Designing a nanobody against a STAS/SEC14 domain-containing protein

The target is a STAS/SEC14 domain-containing protein from the bacterial family Colwelliaceae, and the binder is a nanobody, a single antibody variable domain. All structures and outcomes here are computational predictions, and none has been tested by experiment.

Target sequence: MQKHGHYHIEVIGNILISRFYGAWNYEQTKAYQEQVKLEAADIISSPWARIVDLSQWEGGGEETIAPLLMLQKWSEQHNCQFVIFVNPPLVPAFMLEKYGDPYGDYKVVDSIAEAISWAKSCLAK

Starting nanobody sequence: QVQLVESGGGLVQAEGSLRLSCLVSGDTSSTIVMGWYRQAPGKQREFVARIWSDGWTNYADSVRGRFTISKDNSKKTLYLQMGSLQPEDTAVYYCRLRQHTVYWGQGTQVTVSS

Predicted complex (target, then binder):
């Protein structure tokens, strides 16, 4: 089945930044999972963090929940210290509160600049 | 290394209140986030509340509006103020702290009678 929506990934130091666009289906979510693992390969040996900008994300269907939770679990198992979500839409924010806590620590902020500054500060500790 | 010791649990009537404390010993300078989790008999441990080093907090849906997490850095103590307690809140409550690794306390029992 064809992938729906888009993402962009950038790595700055030990921070992996993802930006989500549009509405996602299962195929896009799986593609994102695999790309995160590839992009993070050189930073997982040390404490690192994820930033996920959801401000332009229109969400995903129920079929996207399990792979996103598995990515959270994989990240926690590979030295990811926390995830910062930027401006999640209402439904995704509810799902983070309901399902996200078993697989690691997360925080929600209002801007990507705030997320980057905070993540750098915490990782420097 | 860090050690966590919970206190303040006990038996309380429904609609009552309790305040849990978690005393942190050791080097806390690199602490990122602290929190409370709970485990009822026969259930999996579940998230209750967390507070980040900058003071940002979040709560499980089941306790939002009734519980308040806070910390006192000078006393190295994490608190959970629990109000409007219900029998469903009966559990062992655990303190958790993250630096590079995760530390857990041994837990304190909270029992809410009807």
């Amino acid at each position: 089945m064809q992938k729906h929506g888009h993402y962009h990934i950038e790595v700055i130091g030990n921070i992996l930044i993802s930006r989500f666009y549009g509405a996602w289906n299962y195929e896009q979510t799986k593609a994102y999972q695999e790309q995160v693992k590839l992009e993070a390969a050189d930073i997982i040996s040390s404490p690192w963090a994820r930033i996920v900008d959801l401000s332009q994300w229109e969400g995903g269907g129920e079929e996207t929940i399990a792979p996103l939770l598995m990515l959270q679990k994989w990240s926690e198992q590979h030295n990811c210290q926390f995830v910062i979500f930027v401006n999640p839409p209402l439904v995704p924010a509810f799902m983070l509160e309901k399902y996200g806590d078993p697989y690691g620590d997360y925080k929600v902020v209002d801007s990507i600049a705030e997320a980057i500054s905070w993540a750098k500060s915490c990782l420097a500790k | 290394q860090v050690q966590l010791v919970e206190s303040g649990g006990g038996l309380v009537q429904a609609e009552g209140s309790l305040r849990l404390s978690c005393l942190v010993s050791g080097d806390t300078s690199s602490t990122i986030v602290m929190g409370w989790y709970r485990q009822a008999p026969g259930k999996q441990r579940e998230f209750v509340a967390r507070i980040w080093s900058d003071g940002w907090t979040n709560y499980a849906d089941s306790v939002r509006g009734r519980f308040t997490i806070s910390k006192d850095n000078s006393k190295k103590t994490l608190y959970l103020q629990m109000g409007s307690l219900q029998p469903e809140d009966t559990a062992v409550y655990y303190c958790r702290l993250r630096q590079h690794t995760v530390y857990w306390g041994q837990g304190t029992q909270v029992t809410v009678s009807s």

Residues are numbered sequentially along each chain, not by an antibody scheme. The target's site includes a strand carrying Y106, K107 and V108, the acidic loop before it with D101 and D105, a second loop with Q81 and F82, and a helix bearing W118. The nanobody's CDR2 lies against the strand and helix, while CDR1 and CDR3 reach the loops. Each step mutates the working design, the best nanobody so far, and is compared with it.

1. I32G, in CDR1, is predicted to diminish binding sharply. The isoleucine rests against the target's F82, whereas glycine makes no consistent contact. The nanobody shifts, gaining contacts with target P102 and Y103 but losing the salt bridge from its R50 to target D101 and the packing of its R98 against target Q81. The hydrophobic side chain probably helps seat the binder, and I32 stays.

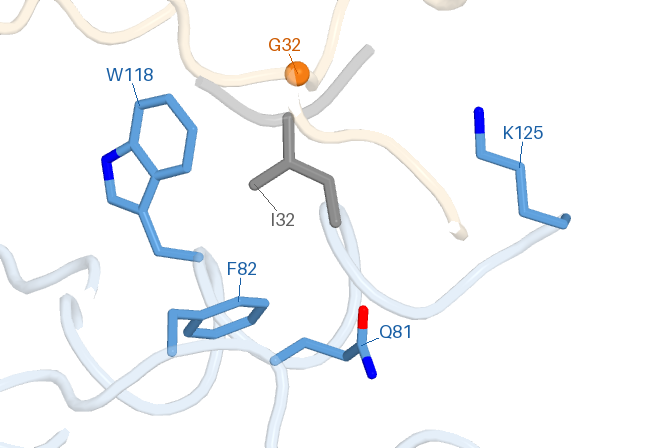
I32G near target Q81, F82, W118 and K125, with the old side chain in gray, the new one in orange and target residues in blue. Each close-up shows one of several predicted models, with close polar atoms joined by dashes; the text follows the consensus of the predictions, so the two can differ.

2. D54F, in CDR2, brings a large predicted loss. The aspartate forms a salt bridge with the target's K107, and it both touches and hydrogen-bonds to target W118. With phenylalanine, the complex cannot be modelled reliably. A bulky nonpolar ring can make neither polar interaction, which may explain the result, and D54 is retained.

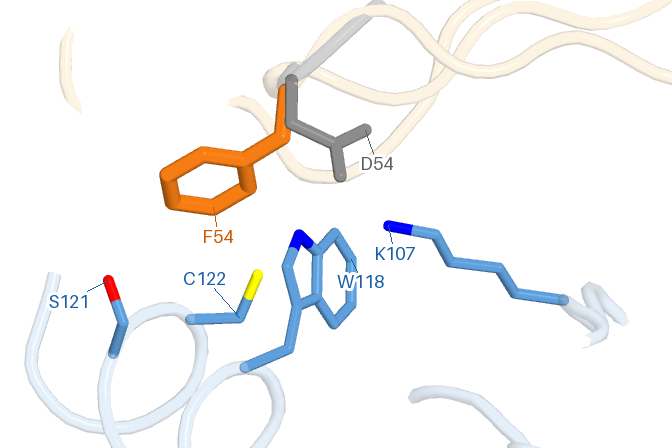
D54F laid onto the earlier design's pose, with target K107, W118, S121 and C122.

3. R98Y, in CDR3, scores far below the working design. The arginine pairs with the target's E76 and D105, lies against target Q81 and hydrogen-bonds to that residue's backbone. The tyrosine variant has no dependable binding mode. A long, positively charged side chain seems better suited to linking these acidic and backbone groups than a neutral ring, so R98 remains.

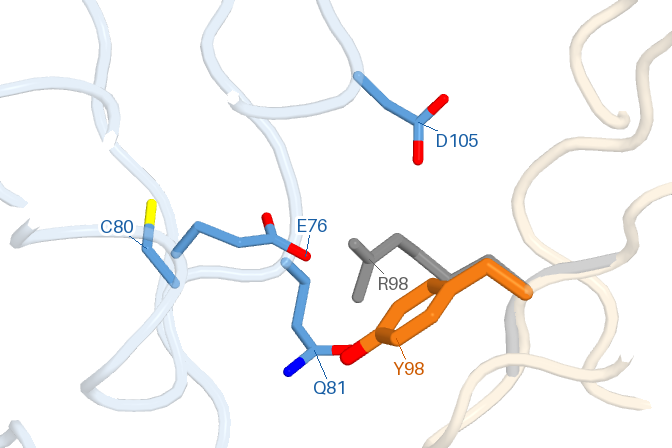
R98Y laid onto the earlier design's pose, with target E76, C80, Q81 and D105.

4. W52Y, in CDR2, is predicted to weaken binding greatly. The tryptophan sits centrally, touching the target's F82, D105, Y106, K107 and W118 and donating a hydrogen bond to the Y106 backbone. Tyrosine is also aromatic, yet the variant's placement becomes uncertain. Its hydroxyl may be hard to accommodate in this enclosed spot, although no trustworthy structure shows that. The mutation is dropped.

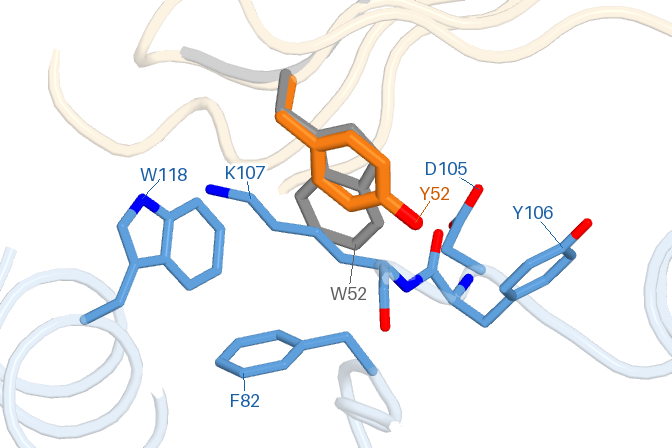
W52Y laid onto the earlier design's pose, with target F82, D105, Y106, K107 and W118.

5. R50Y, also in CDR2, gives a large predicted loss. The arginine forms salt bridges with the target's D101 and D105, and the tyrosine variant yields no credible complex. The mutation changes charge and shape together, so it cannot show that the charge is required. A rigid ring may simply fit badly against the acidic loop. The working design keeps R50.

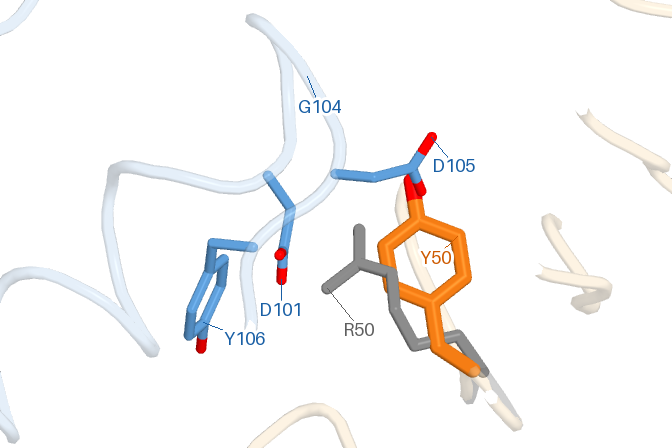
R50Y laid onto the earlier design's pose, with target D101, G104, D105 and Y106.

6. R96N, in CDR3, scores far below the working design. The arginine's salt bridge joins those of binder R50 and R98 on the target's D105. Asparagine is polar but shorter and neutral, and the variant cannot be positioned with confidence. Polarity alone appears insufficient here, and the mutation is set aside.

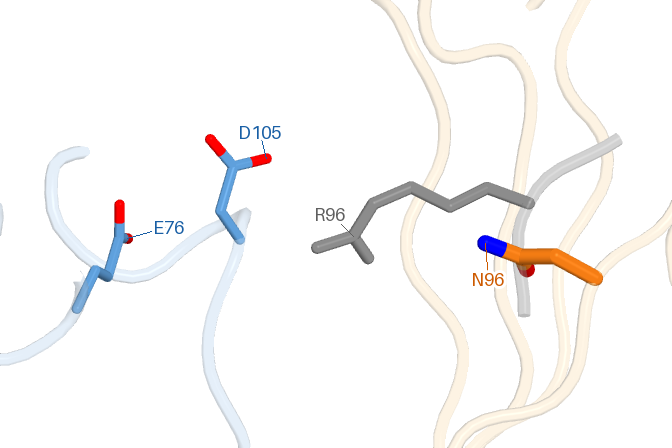
R96N with target E76 and D105.

7. R96L is predicted to diminish binding severely. Leucine offers a hydrocarbon surface in place of the salt bridge to the target's D105, and again no reliable complex emerges. With polar and nonpolar replacements faring alike, the likely requirement is arginine's charge, its reach or both. R96 is kept.

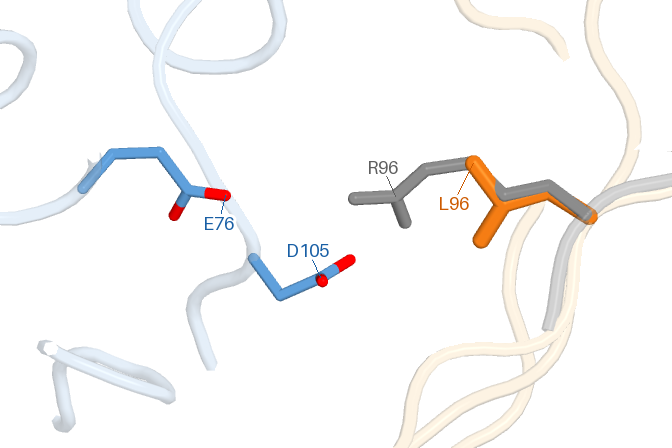
R96L laid onto the earlier design's pose, with target E76 and D105.

8. Q99P, in CDR3, is predicted to weaken binding. Glutamine and proline each only graze the target's Q81, so the contacts do not explain the loss. Proline restricts the backbone and removes its amide hydrogen, which could disturb the loop beside binder R98. The mutation is not carried forward.

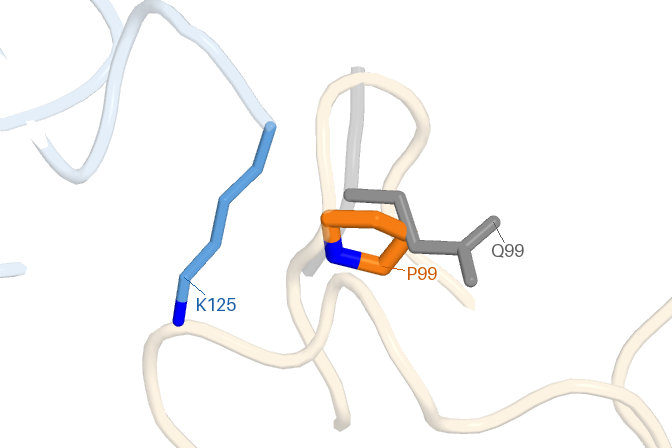
Q99P with target K125.

9. Q99E scores about level with the working design. Glutamate has nearly the shape of glutamine and brushes the target's Q81 just as lightly. Tolerance of the added charge suggests that this side chain contributes little, and that proline's effect comes through the backbone. With nothing gained, Q99 stays.

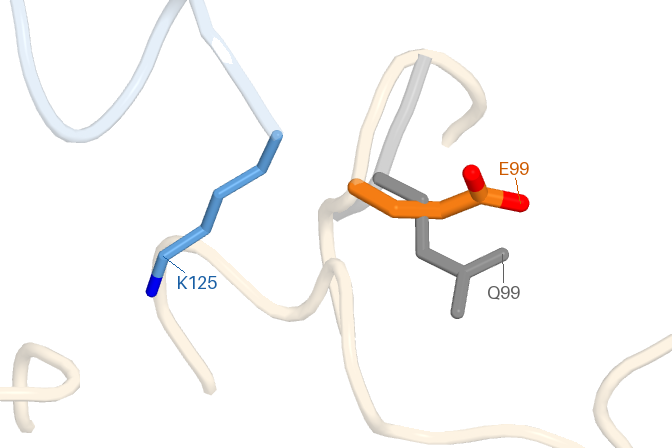
Q99E with target K125.

10. W52F is predicted to boost binding. Phenylalanine preserves the packing against the target's D105, Y106, K107 and W118, while giving up the contact with target F82 and the hydrogen bond to the Y106 backbone. Those lost interactions are evidently dispensable in the model, and the smaller ring may settle more easily. Because phenylalanine differs from tyrosine only in lacking the hydroxyl, that group is the likely trouble in step 4. F52 enters the working design.

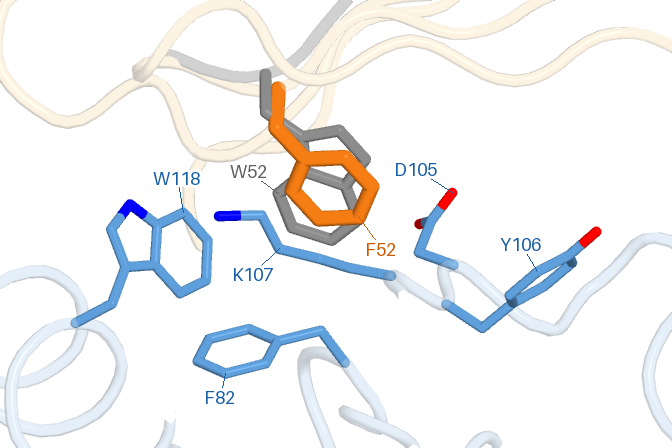
W52F with target F82, D105, Y106, K107 and W118.

11. H100G, in CDR3, brings a predicted gain. The histidine leans on the target's P47, whereas glycine uses its backbone to hydrogen-bond to target Q81. Binder R96 also gains a salt bridge with target E76, while binder N58 stops packing against target Y106 and binder R98 loses a hydrogen bond to Q81. Glycine's small size and flexibility plausibly let the loop approach more comfortably. G100 is carried forward alongside F52.

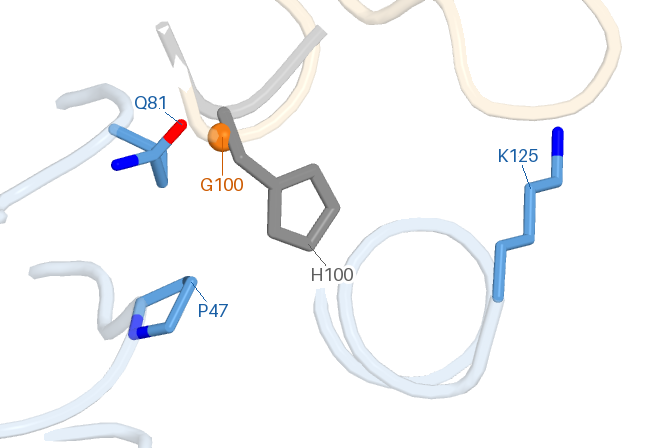
H100G with target P47, Q81 and K125.

12. D54Y scores far below the working design. The aspartate still pairs with the target's K107 and touches target W118, but with tyrosine the binding mode becomes unreliable, as it does with phenylalanine. Adding a hydroxyl therefore does not rescue an aromatic ring here. Both mutations remove charge and add bulk, so either change could be responsible. D54 stays.

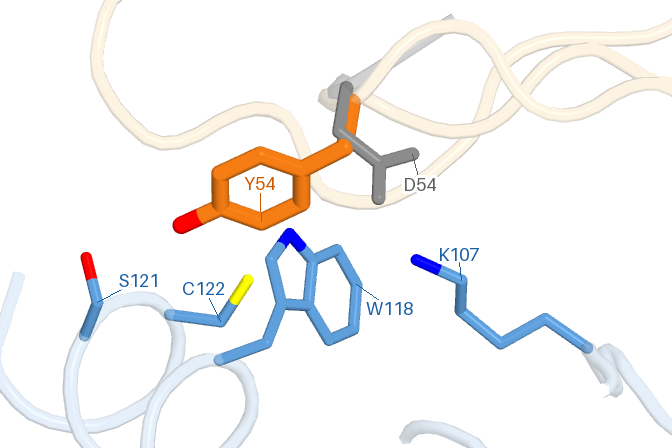
D54Y laid onto the earlier design's pose, with target K107, W118, S121 and C122.

13. R50N leaves predicted binding essentially unchanged. Asparagine gives up the salt bridges to the target's D101 and D105, but hydrogen-bonds to D105 and keeps the arginine's bond to the target G104 backbone. Nearby contacts rearrange: binder W56 and N58 gain hydrogen bonds to the target Y106 backbone, while W56 loses its bond to target V108 and binder F47 leaves D101. A compact polar group can apparently stand in for the charge, which points to shape as tyrosine's problem in step 5. R50 is retained, since the exchange offers no advantage.

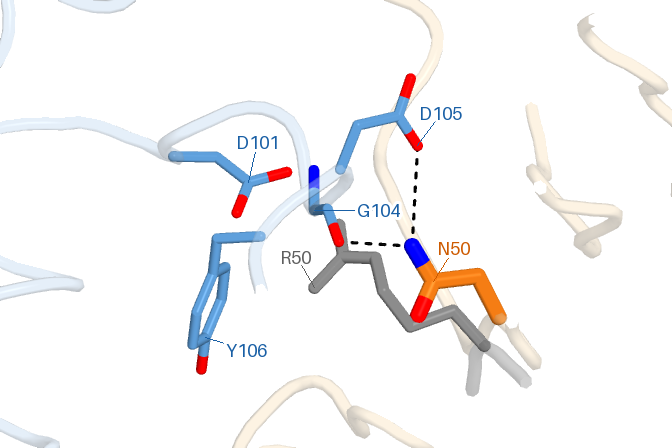
R50N with target D101, G104, D105 and Y106.

14. V33N, in CDR1, is predicted to diminish binding. Valine lies against the target's D105, and asparagine replaces that contact with a hydrogen bond. Binder R98 also comes to rest on D105, and binder D61 is no longer close to the like charge of target E97. These changes look favorable and do not explain the loss. Perhaps an aspartate already surrounded by arginines benefits more from a snug nonpolar neighbor than from another donor. V33 remains.

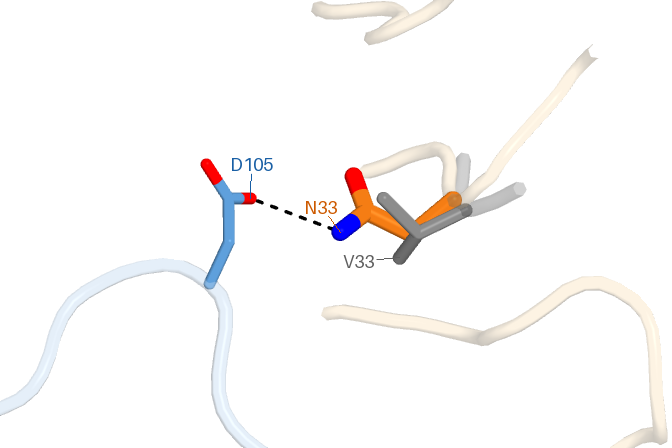
V33N with target D105.

15. S53F, in CDR2, gives a predicted loss. Serine only skims the target's W118 and C122, while phenylalanine presses against both and reaches target K125. Elsewhere, binder D61 gains a backbone hydrogen bond to target E97, but binder I32 leaves target F82, and binder F47 and R50 lose their interactions with target D101. The ring seems to gain local contact at the expense of the wider fit, so S53 is kept.

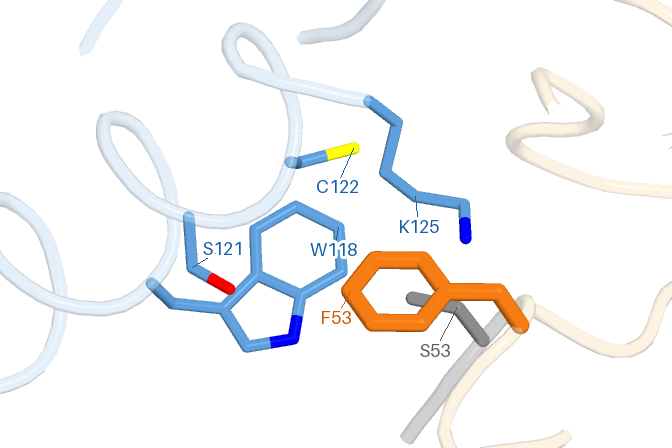
S53F with target W118, S121, C122 and K125.

16. W56Y, in CDR2, is predicted to strengthen binding. Tryptophan covers the target's Y106, K107 and V108, whereas tyrosine packs only against K107, and each hydrogen-bonds to the V108 backbone. Binder N58 trades its hydrogen bond to Y106 for packing, binder R50 settles against target D105, and binder R96 and R98 lose their salt bridges to target E76. The smaller ring may let its neighbors fit better, though the contacts give no single clear cause. Y56 joins the working design.

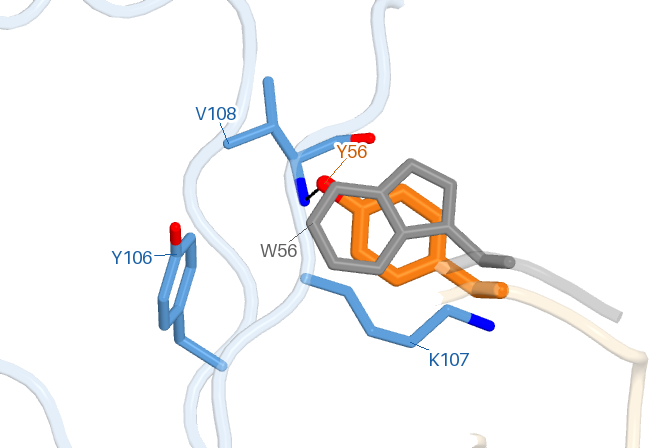
W56Y with target Y106, K107 and V108.

17. F52K is predicted to weaken binding drastically. It replaces the ring nestled among the target's D105, Y106, K107 and W118 with a flexible, charged chain, and no convincing complex results. Although D105 might seem a partner for lysine, the mutation removes a flat packing surface and would put a positive charge near K107. Together with step 4, this suggests that the spot dislikes a polar tip. F52 stays.

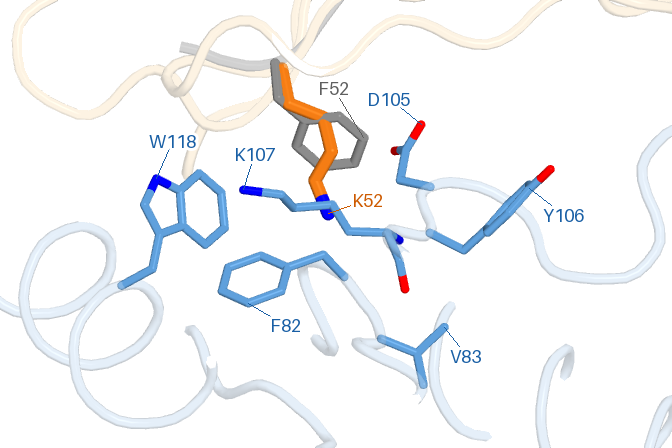
F52K laid onto the earlier design's pose, with target F82, V83, D105, Y106, K107 and W118.

The best design overall is W52F + W56Y + H100G. It scores far above the starting nanobody, and its interface is predicted with confidence.

Final nanobody sequence: QVQLVESGGGLVQAEGSLRLSCLVSGDTSSTIVMGWYRQAPGKQREFVARIFSDGYTNYADSVRGRFTISKDNSKKTLYLQMGSLQPEDTAVYYCRLRQGTVYWGQGTQVTVSS

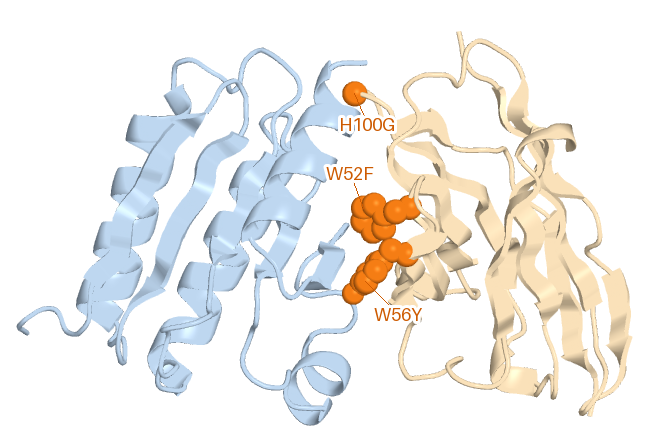
The whole final complex, with the target in pale blue, the nanobody in pale orange and the side chains that differ from the start as orange spheres.

On the target's acidic loop, the predictions favor a cluster of polar partners around D105. Arginine is preferred at binder positions 96 and 98, while position 50 accepts arginine or asparagine. Small to medium hydrophobic side chains complete this region, with binder V33 against target D105 and binder I32 against target Q81 and F82.

Along the target's strand and helix, they favor phenylalanine at binder position 52, aspartate at 54 to meet target K107 and W118, and tyrosine at 56 to lie along K107 and bond to the target V108 backbone. Glycine at binder position 100 suits the approach to target Q81.

The changes to avoid, on these predictions, are aromatic replacements like those tried at binder positions 50, 53, 54 and 98, tyrosine or lysine at 52, neutral residues at 96, glycine at 32, asparagine at 33 and proline at 99. Every predicted gain comes from a smaller side chain at a position that tolerates one, which suggests that this site rewards a close fit more than added bulk.